# Editing a helical minibinder against a YbiH C-terminal domain

The starting design is an 89-residue minibinder that lays its second and third helices against a YbiH C-terminal domain-containing transcription regulator from Planctomycetales. All structures and outcomes here are computed rather than measured.

Target sequence: MDELQRWRMGFSIVGQVLFYYVNQPIVRLLIGPEAYEQLTVDILADHVTRFSLAAIGYSPPLLSAPEHLDAGEGAP

Starting binder: SSKPVFKEFVKRILDVLIEAEKNNSSIAELLLKIVKAFMEFLEEGREDGTLTDELLYKMIIAFLKVLFSILNGDDPKEIIEEFKEEYDN

The predicted pose of the binder on its target:
Amino acid sequence: MDELQRWRMGFSIVGQVLFYYVNQPIVRLLIGPEAYEQLTVDILADHVTRFSLAAIGYSPPLLSAPEHLDAGEGAP
Amino acid sequence: SSKPVFKEFVKRILDVLIEAEKNNSSIAELLLKIVKAFMEFLEEGREDGTLTDELLYKMIIAFLKVLFSILNGDDPKEIIEEFKEEYDN
Repeated sequence: MDELQRWRMGFSIVGQVLFYYVNQPIVRLLIGPEAYEQLTVDILADHVTRFSLAAIGYSPPLLSAPEHLDAGEGAP
Repeated sequence: SSKPVFKEFVKRILDVLIEAEKNNSSIAELLLKIVKAFMEFLEEGREDGTLTDELLYKMIIAFLKVLFSILNGDDPKEIIEEFKEEYDN
């Protein structure tokens, strides 16, 4: 990963964090207060971290396209 | 009047770095704890009404500095020393 890519990754992480900070009333309105209460700091931090690690190839993708298809991943 | 929210953020970051150096923690563990600390302090500052634009910018810069040091693979001892010199004296 080159230097400019590291900057963009850092900005992406900060951007996700700031989105929740700046837009809490809007997020609460969009998903409802009950769902919003479930978006704890622990859950959001875990999501942002997993998203970032997957983006740089340190972990597998969060959403696996063939998982719900069962085409090659099901038990034989 | 200002509260030492930034100083508390700095200390939380230092505690994470010191623990990681001691335990040989993974990049994933470090990143999670740093992101969590940032989100927690943003939430606290908004609830208190104490988070000024200037304080927010300071937290972002400190967060990015630590993040880039971790991604560079810098020695945790070096990161700790530089962070202390700049923010904790």

Binder helix 2 runs from the target's Leu53 and Thr49, past Ala45, to Tyr21. Helix 3 covers the target's Trp7, Gly10, Ile13, Val14 and Leu18. Each trial edits the parent sequence, meaning the best binder so far.

## Trial 1

Binder Leu32 rests on the target's Ala45, Asp46 and Thr49. Arg46 and Leu51 meet target Tyr21, and Arg46 also hydrogen-bonds to target Gln24. Is L32T/R46F/L51I predicted to impair binding?

Prediction: Yes, binding is impaired. No reliable pose emerges. Phenylalanine cannot supply arginine's hydrogen bond, though any of the three edits could be responsible.

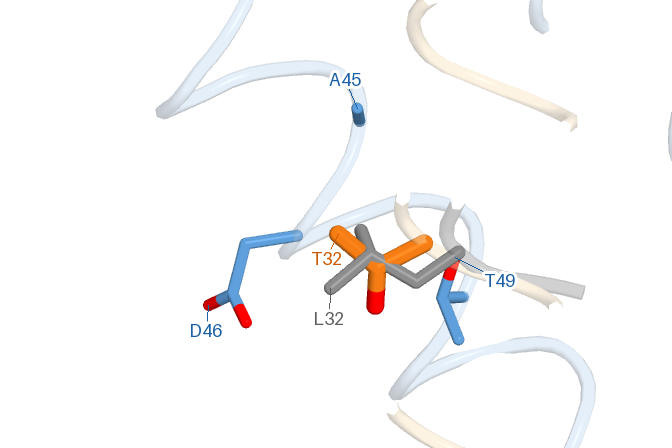
L32T beside target Ala45, Asp46 and Thr49, with the old side chain gray, the new one orange and target residues blue. Only one of the repeated predictions is pictured each time, with dashes for its possible hydrogen bonds; the discussion ignores those that don't recur across predictions.

## Trial 2

Binder Leu31 touches the target's Thr49 and Leu53, and Leu42 touches its Tyr21. What is the expected affinity change for L31Y/L42F?

Prediction: None to speak of. Tyr31 adds a hydrogen bond to target Ser52, and Phe42 reaches target Leu18. Both rings seem to fit, but the parent sequence stays.

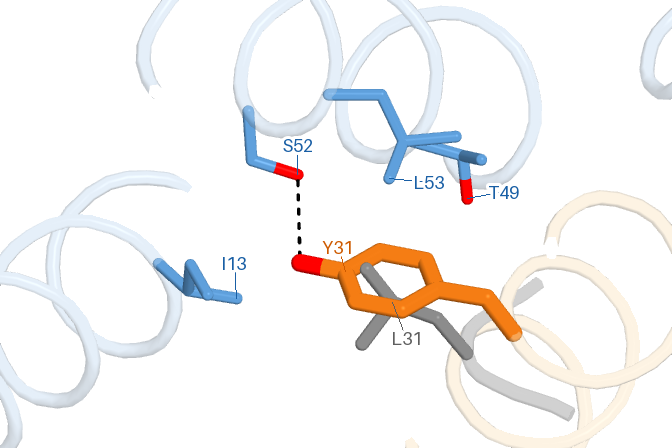
L31Y with target Thr49, Ser52 and Leu53.

## Trial 3

Binder Leu42 sits against target Tyr21, while Leu71 grazes target Ile56. Is this binder improved by L42F/L71K?

Prediction: It appears not; binding worsens, and the placement becomes uncertain. Since Phe42 is tolerated in trial 2, suspicion falls on Lys71, which brings charge to a nonpolar spot.

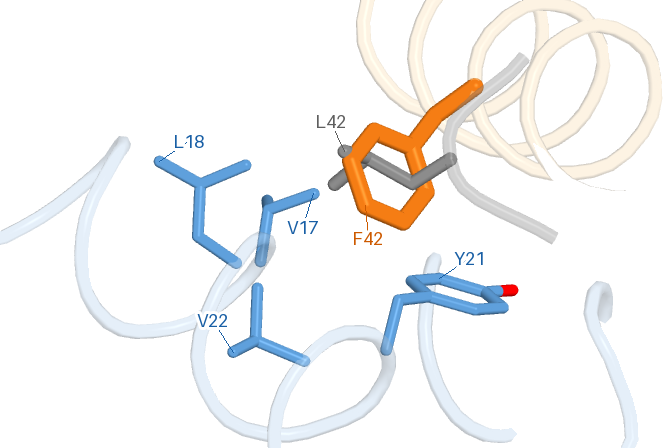
L42F with target Val17, Leu18 and Tyr21.

## Trial 4

Binder Leu42 and Leu67 contact the target's Tyr21 and Ile13, respectively, and Leu56 brushes its Leu18. Is L42V/L56I/L67I predicted to be a stronger binder, a weaker binder, or no different?

Prediction: Weaker binder, with no dependable pose. All three replacements branch close to the backbone, which may suit these helices and their packing less well than leucine.

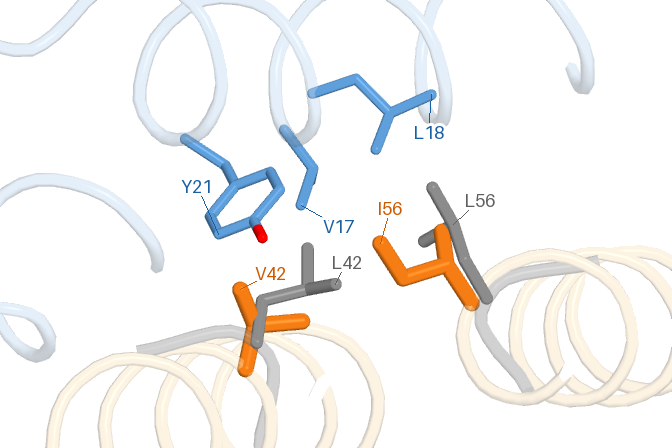
L42V/L56I with target Val17, Leu18 and Tyr21.

## Trial 5

Binder Ala28 lies at the edge of target Thr49 and Leu53, while Leu42 and Leu51 flank target Tyr21. Claim: A28L/L42A/L51N is predicted to bind better than the parent sequence. Agree or disagree?

Prediction: Disagree; it binds worse. The binder has no settled position, perhaps because alanine and asparagine strip nonpolar cover from Tyr21.

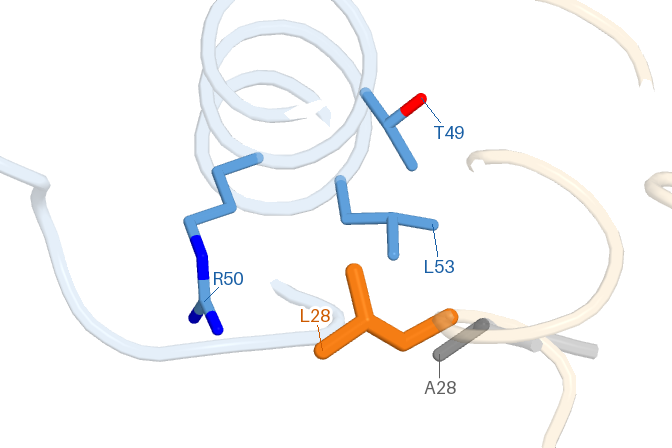
A28L with target Thr49, Arg50 and Leu53.

## Trial 6

Binder Phe63 covers target Ile13 and Val14, and Leu42 meets target Tyr21. Is L42V/F63Y expected to impair binding?

Prediction: Yes, and no trustworthy pose is found. Valine may fall short of Tyr21, or tyrosine's hydroxyl may be unwelcome on a greasy patch.

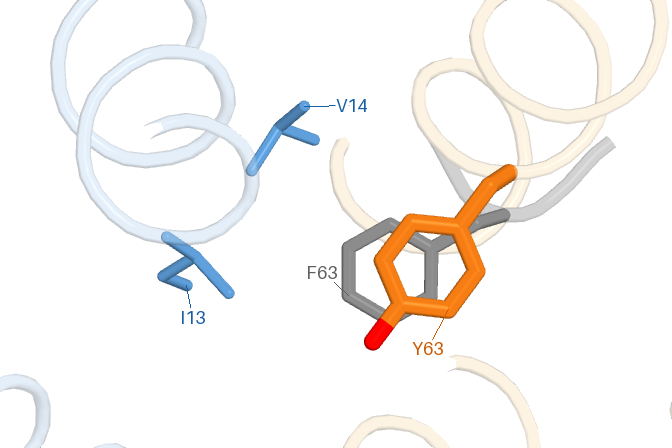
F63Y with target Ile13 and Val14.

## Trial 7

Binder Leu32 lies over target Ala45, Asp46 and Thr49, and loop residue Leu51 leans on target Tyr21. What is the expected affinity change for L32H/L51M?

Prediction: A large increase, making this the parent sequence. His32 keeps the same partners, while Met51 only skims Tyr21. Binder Phe68 trades target Gly10 for Glu3, and Leu71 reaches target Arg6. Histidine's polar ring may suit the surface beside Asp46, but the contacts do not explain so large a gain.

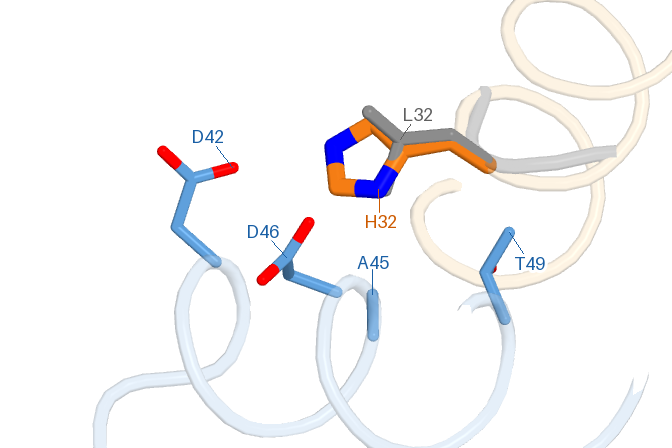
L32H with target Ala45, Asp46 and Thr49.

## Trial 8

Binder His32 contacts target Ala45, Asp46 and Thr49, and Met51 skims target Tyr21. Is this binder improved by H32D/M51L?

Prediction: It appears not; binding worsens sharply. Leu51 regains its hold on Tyr21, but Asp32 packs only against Thr49 and sits near the target's Asp46. Repulsion between the acids is a likely contributor.

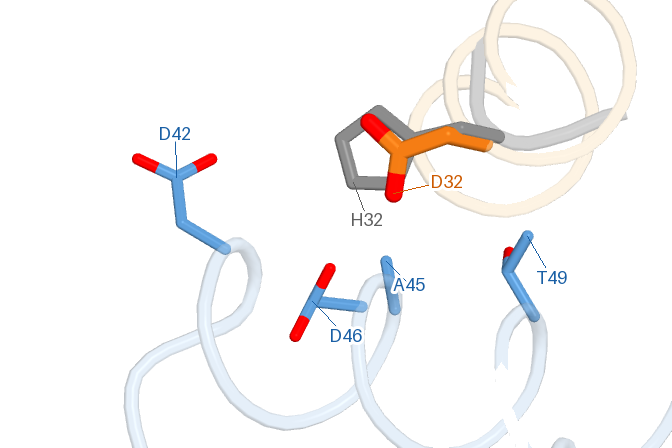
H32D with target Asp42, Ala45, Asp46 and Thr49.

## Trial 9

Binder Lys36 forms a salt bridge with target Asp42 and touches Ala45, while Leu42 rests on target Tyr21. Sort K36I/L42Q by predicted binding: stronger, weaker, or no change.

Prediction: Much weaker. Ile36 keeps only Ala45, and binder His32 slips off that residue. Gln42 still meets Tyr21. The lost charge pair and the more polar neighbor for the ring may both cost binding.

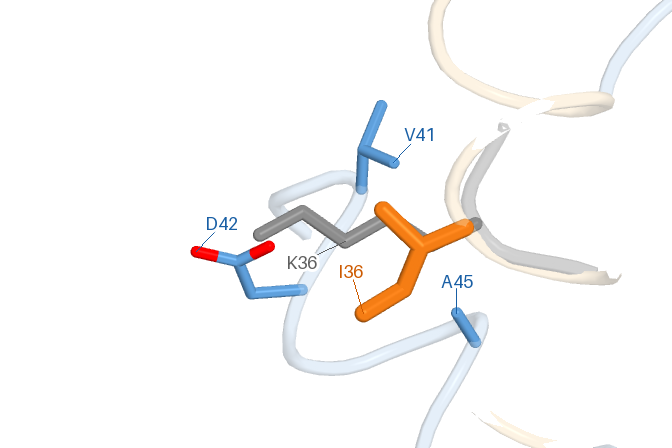
K36I with target Val41, Asp42 and Ala45.

## Trial 10

Binder Arg46 lies along target Tyr21 and hydrogen-bonds to Gln24; Leu56 lightly touches target Leu18. Claim: R46T/L56M is predicted to outbind the parent sequence. Agree or disagree?

Prediction: Disagree; it binds far worse, without a credible pose. Threonine is probably too short to replace arginine, though Met56 may contribute.

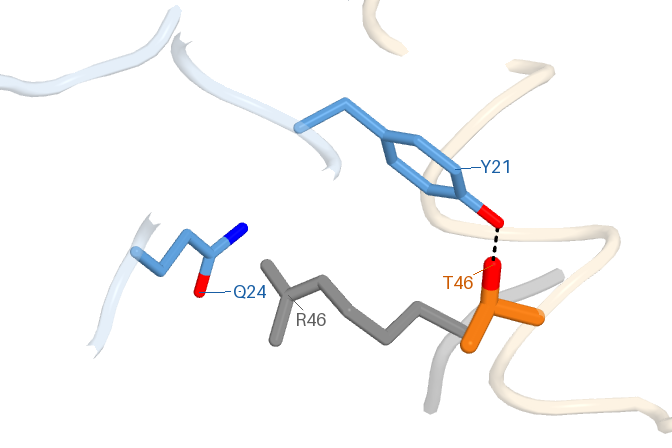
R46T with target Tyr21 and Gln24.

## Trial 11

Binder Arg46 engages target Tyr21 and Gln24, Leu56 borders target Leu18, and Leu67 contacts target Ile13. Is R46H/L56E/L67A predicted to impair binding?

Prediction: Yes, severely, and the pose is unresolved. Histidine lacks arginine's reach, glutamate puts charge near Leu18, and alanine offers Ile13 little cover. Any of these could matter.

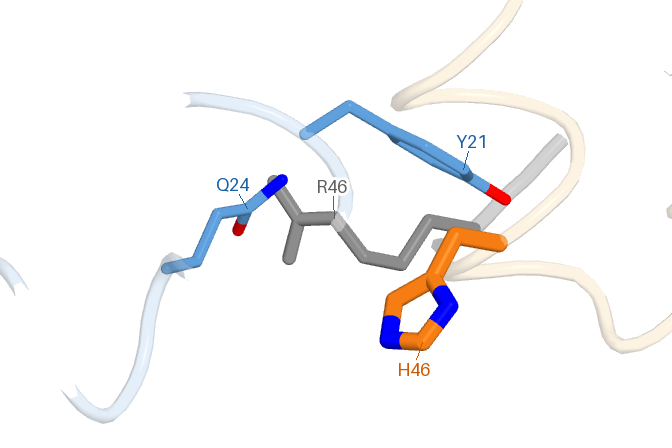
R46H with target Tyr21 and Gln24.

## Trial 12

Binder His32, Val35 and Met39 surround target Ala45. His32 also meets the target's Asp46 and Thr49, Val35 its Val48, and Met39 its Val17, Tyr20 and Leu44. What is the expected affinity change for H32Y/V35A/M39I?

Prediction: A large decrease. Tyr32 adds hydrogen bonds to target Asp42 and, through backbone, Thr49. However, Ala35 loses Val48, and Ile39 exchanges Tyr20 for Val41. Poorer central packing plausibly outweighs the new bonds.

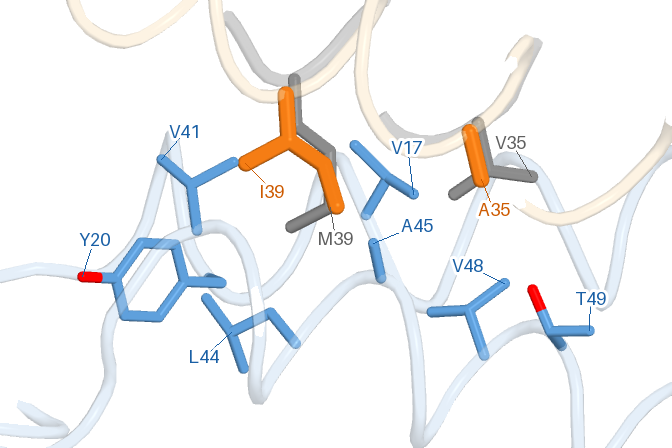
V35A/M39I with target Val17, Tyr20, Leu44, Ala45 and Val48.

## Trial 13

Binder Ala28 scarcely reaches target Thr49 and Leu53, while His32 spans target Ala45, Asp46 and Thr49. Is this binder improved by A28W/H32S?

Prediction: It appears not; binding worsens greatly. Trp28 spreads over target Asp46, Thr49, Arg50 and Leu53, but Ser32 retains only Thr49, with a backbone hydrogen bond. Bulk at 28 seems a poor substitute for histidine's coverage, or may itself intrude.

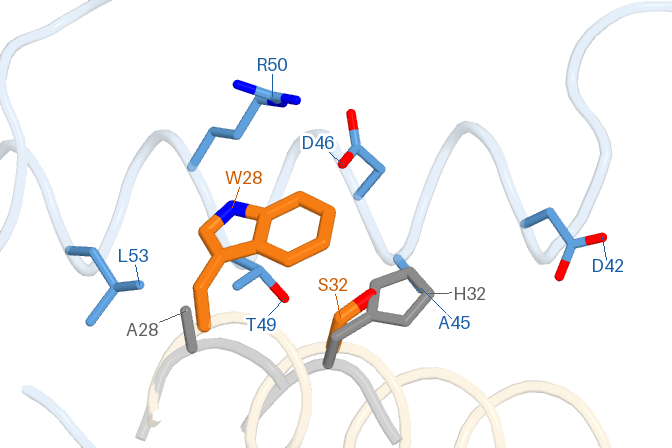
A28W/H32S with target Ala45, Asp46, Thr49, Arg50 and Leu53.

## Trial 14

Binder Ala28 is on the fringe of target Thr49 and Leu53, and Lys65 has no lasting target contact. Which predicted bin fits A28P/K65H: stronger binder, weaker binder, or no change?

Prediction: Stronger binder, and the new parent sequence. Pro28 nestles against target Leu53 and Tyr58, while His65 remains unengaged. Proline's compact ring may fill this corner and is often tolerated near a helix's start, although neither edit is tested alone.

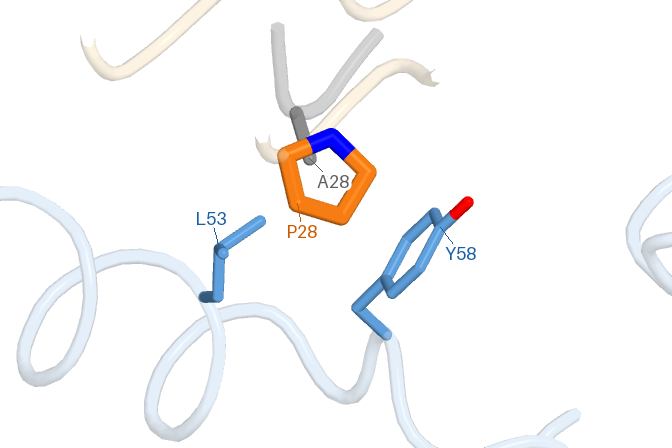
A28P with target Leu53 and Tyr58.

## Trial 15

Binder Pro4 and Ile18, in helix 1, make no steady contact with the target. Claim: P4E/I18E is predicted to bind better than the parent sequence. Agree or disagree?

Prediction: Disagree; it's about equal, and the edits are dropped. Neither glutamate engages the target, which probably explains the tolerance.

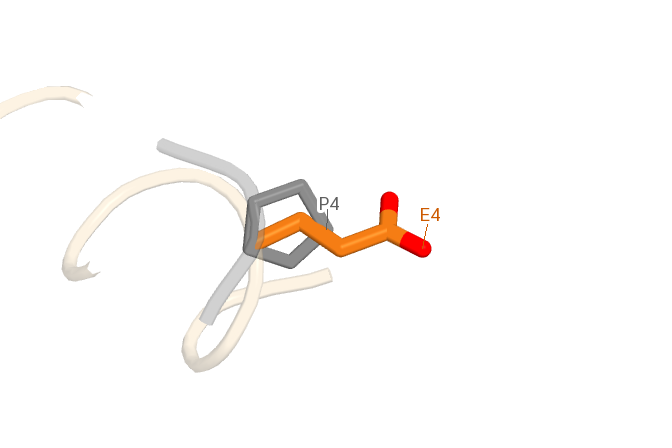
P4E, with no target residue near enough to draw.

## Trial 16

Binder Ile27 touches target Tyr58, Val35 meets target Ala45 and Val48, and Phe63 covers target Ile13 and Val14. Is I27A/V35I/F63V expected to impair binding?

Prediction: No, it improves binding and becomes the parent sequence. Ala27 lets go of Tyr58, and Val63 just grazes Val14. Ile35 extends to target Ile13 and Thr49, while binder Phe38 gains Val14. The larger residue at 35 and smaller one at 63 may complement each other, repacking the same nonpolar patch.

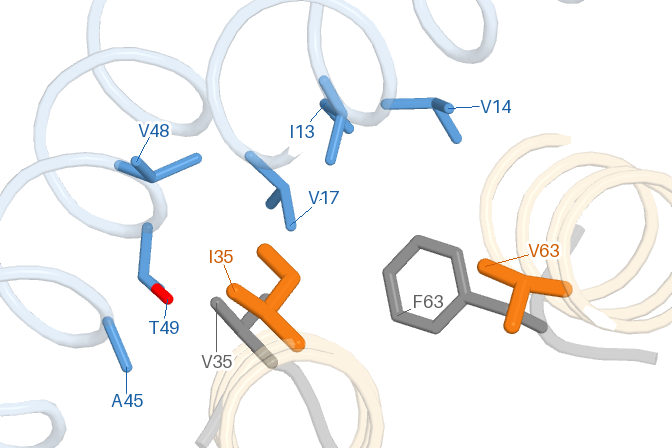
V35I/F63V with target Ile13, Val14, Ala45, Val48 and Thr49.

## Trial 17

Binder Asp53 has no regular target partner, and Phe68 contacts target Glu3, Arg6 and Trp7. What is the expected affinity change for D53L/F68V?

Prediction: None to speak of, so the parent sequence stands. Leu53 makes no steady contact, and Val68 keeps Arg6 and Trp7, suggesting that a ring is optional here.

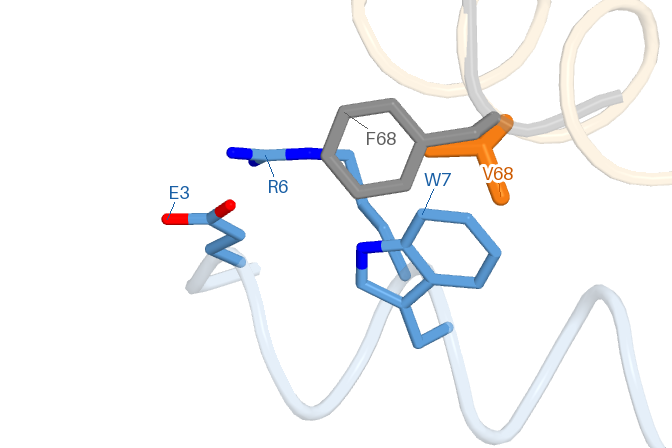
F68V with target Glu3, Arg6 and Trp7.

## What this target wants

The best design comes from trial 16 and carries I27A/A28P/L32H/V35I/L51M/F63V/K65H. It is predicted to bind far better than the start, with a confidently modelled interface.

Final binder: SSKPVFKEFVKRILDVLIEAEKNNSSAPELLHKIIKAFMEFLEEGREDGTMTDELLYKMIIAVLHVLFSILNGDDPKEIIEEFKEEYDN

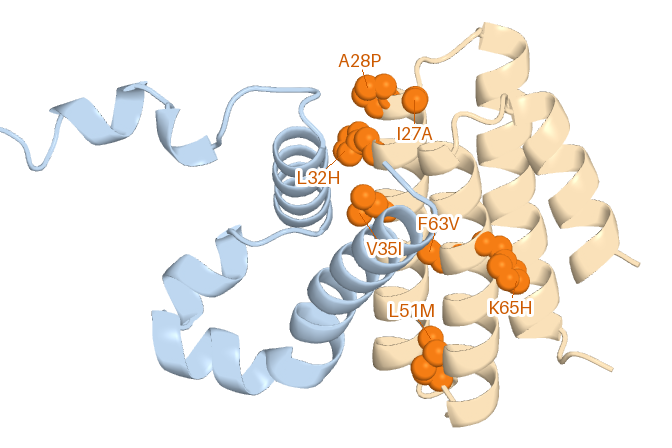
The final complex, with the target pale blue, the binder pale orange and changed side chains as orange spheres.

The predictions favor a nonpolar center, with binder Ile35, Phe38, Met39, Ile60, Leu64 and Leu67 covering the target's Ile13, Val14, Val17, Leu18, Ala45 and Val48. Around it, they favor compact Pro28 by target Leu53 and Tyr58, His32 over target Ala45 and Thr49, and a sizable hydrophobic residue at 42 against target Tyr21. Two long, basic binder residues appear worth keeping: Lys36 for target Asp42, and Arg46 for target Tyr21 and Gln24.

The predictions disfavor variants with an acid at binder position 32, lysine at 71, small or polar residues at 42, alanine at 35, or a replacement for Arg46. Because edits always come in groups, these preferences are inferences, and extra contacts alone do not ensure better predicted binding.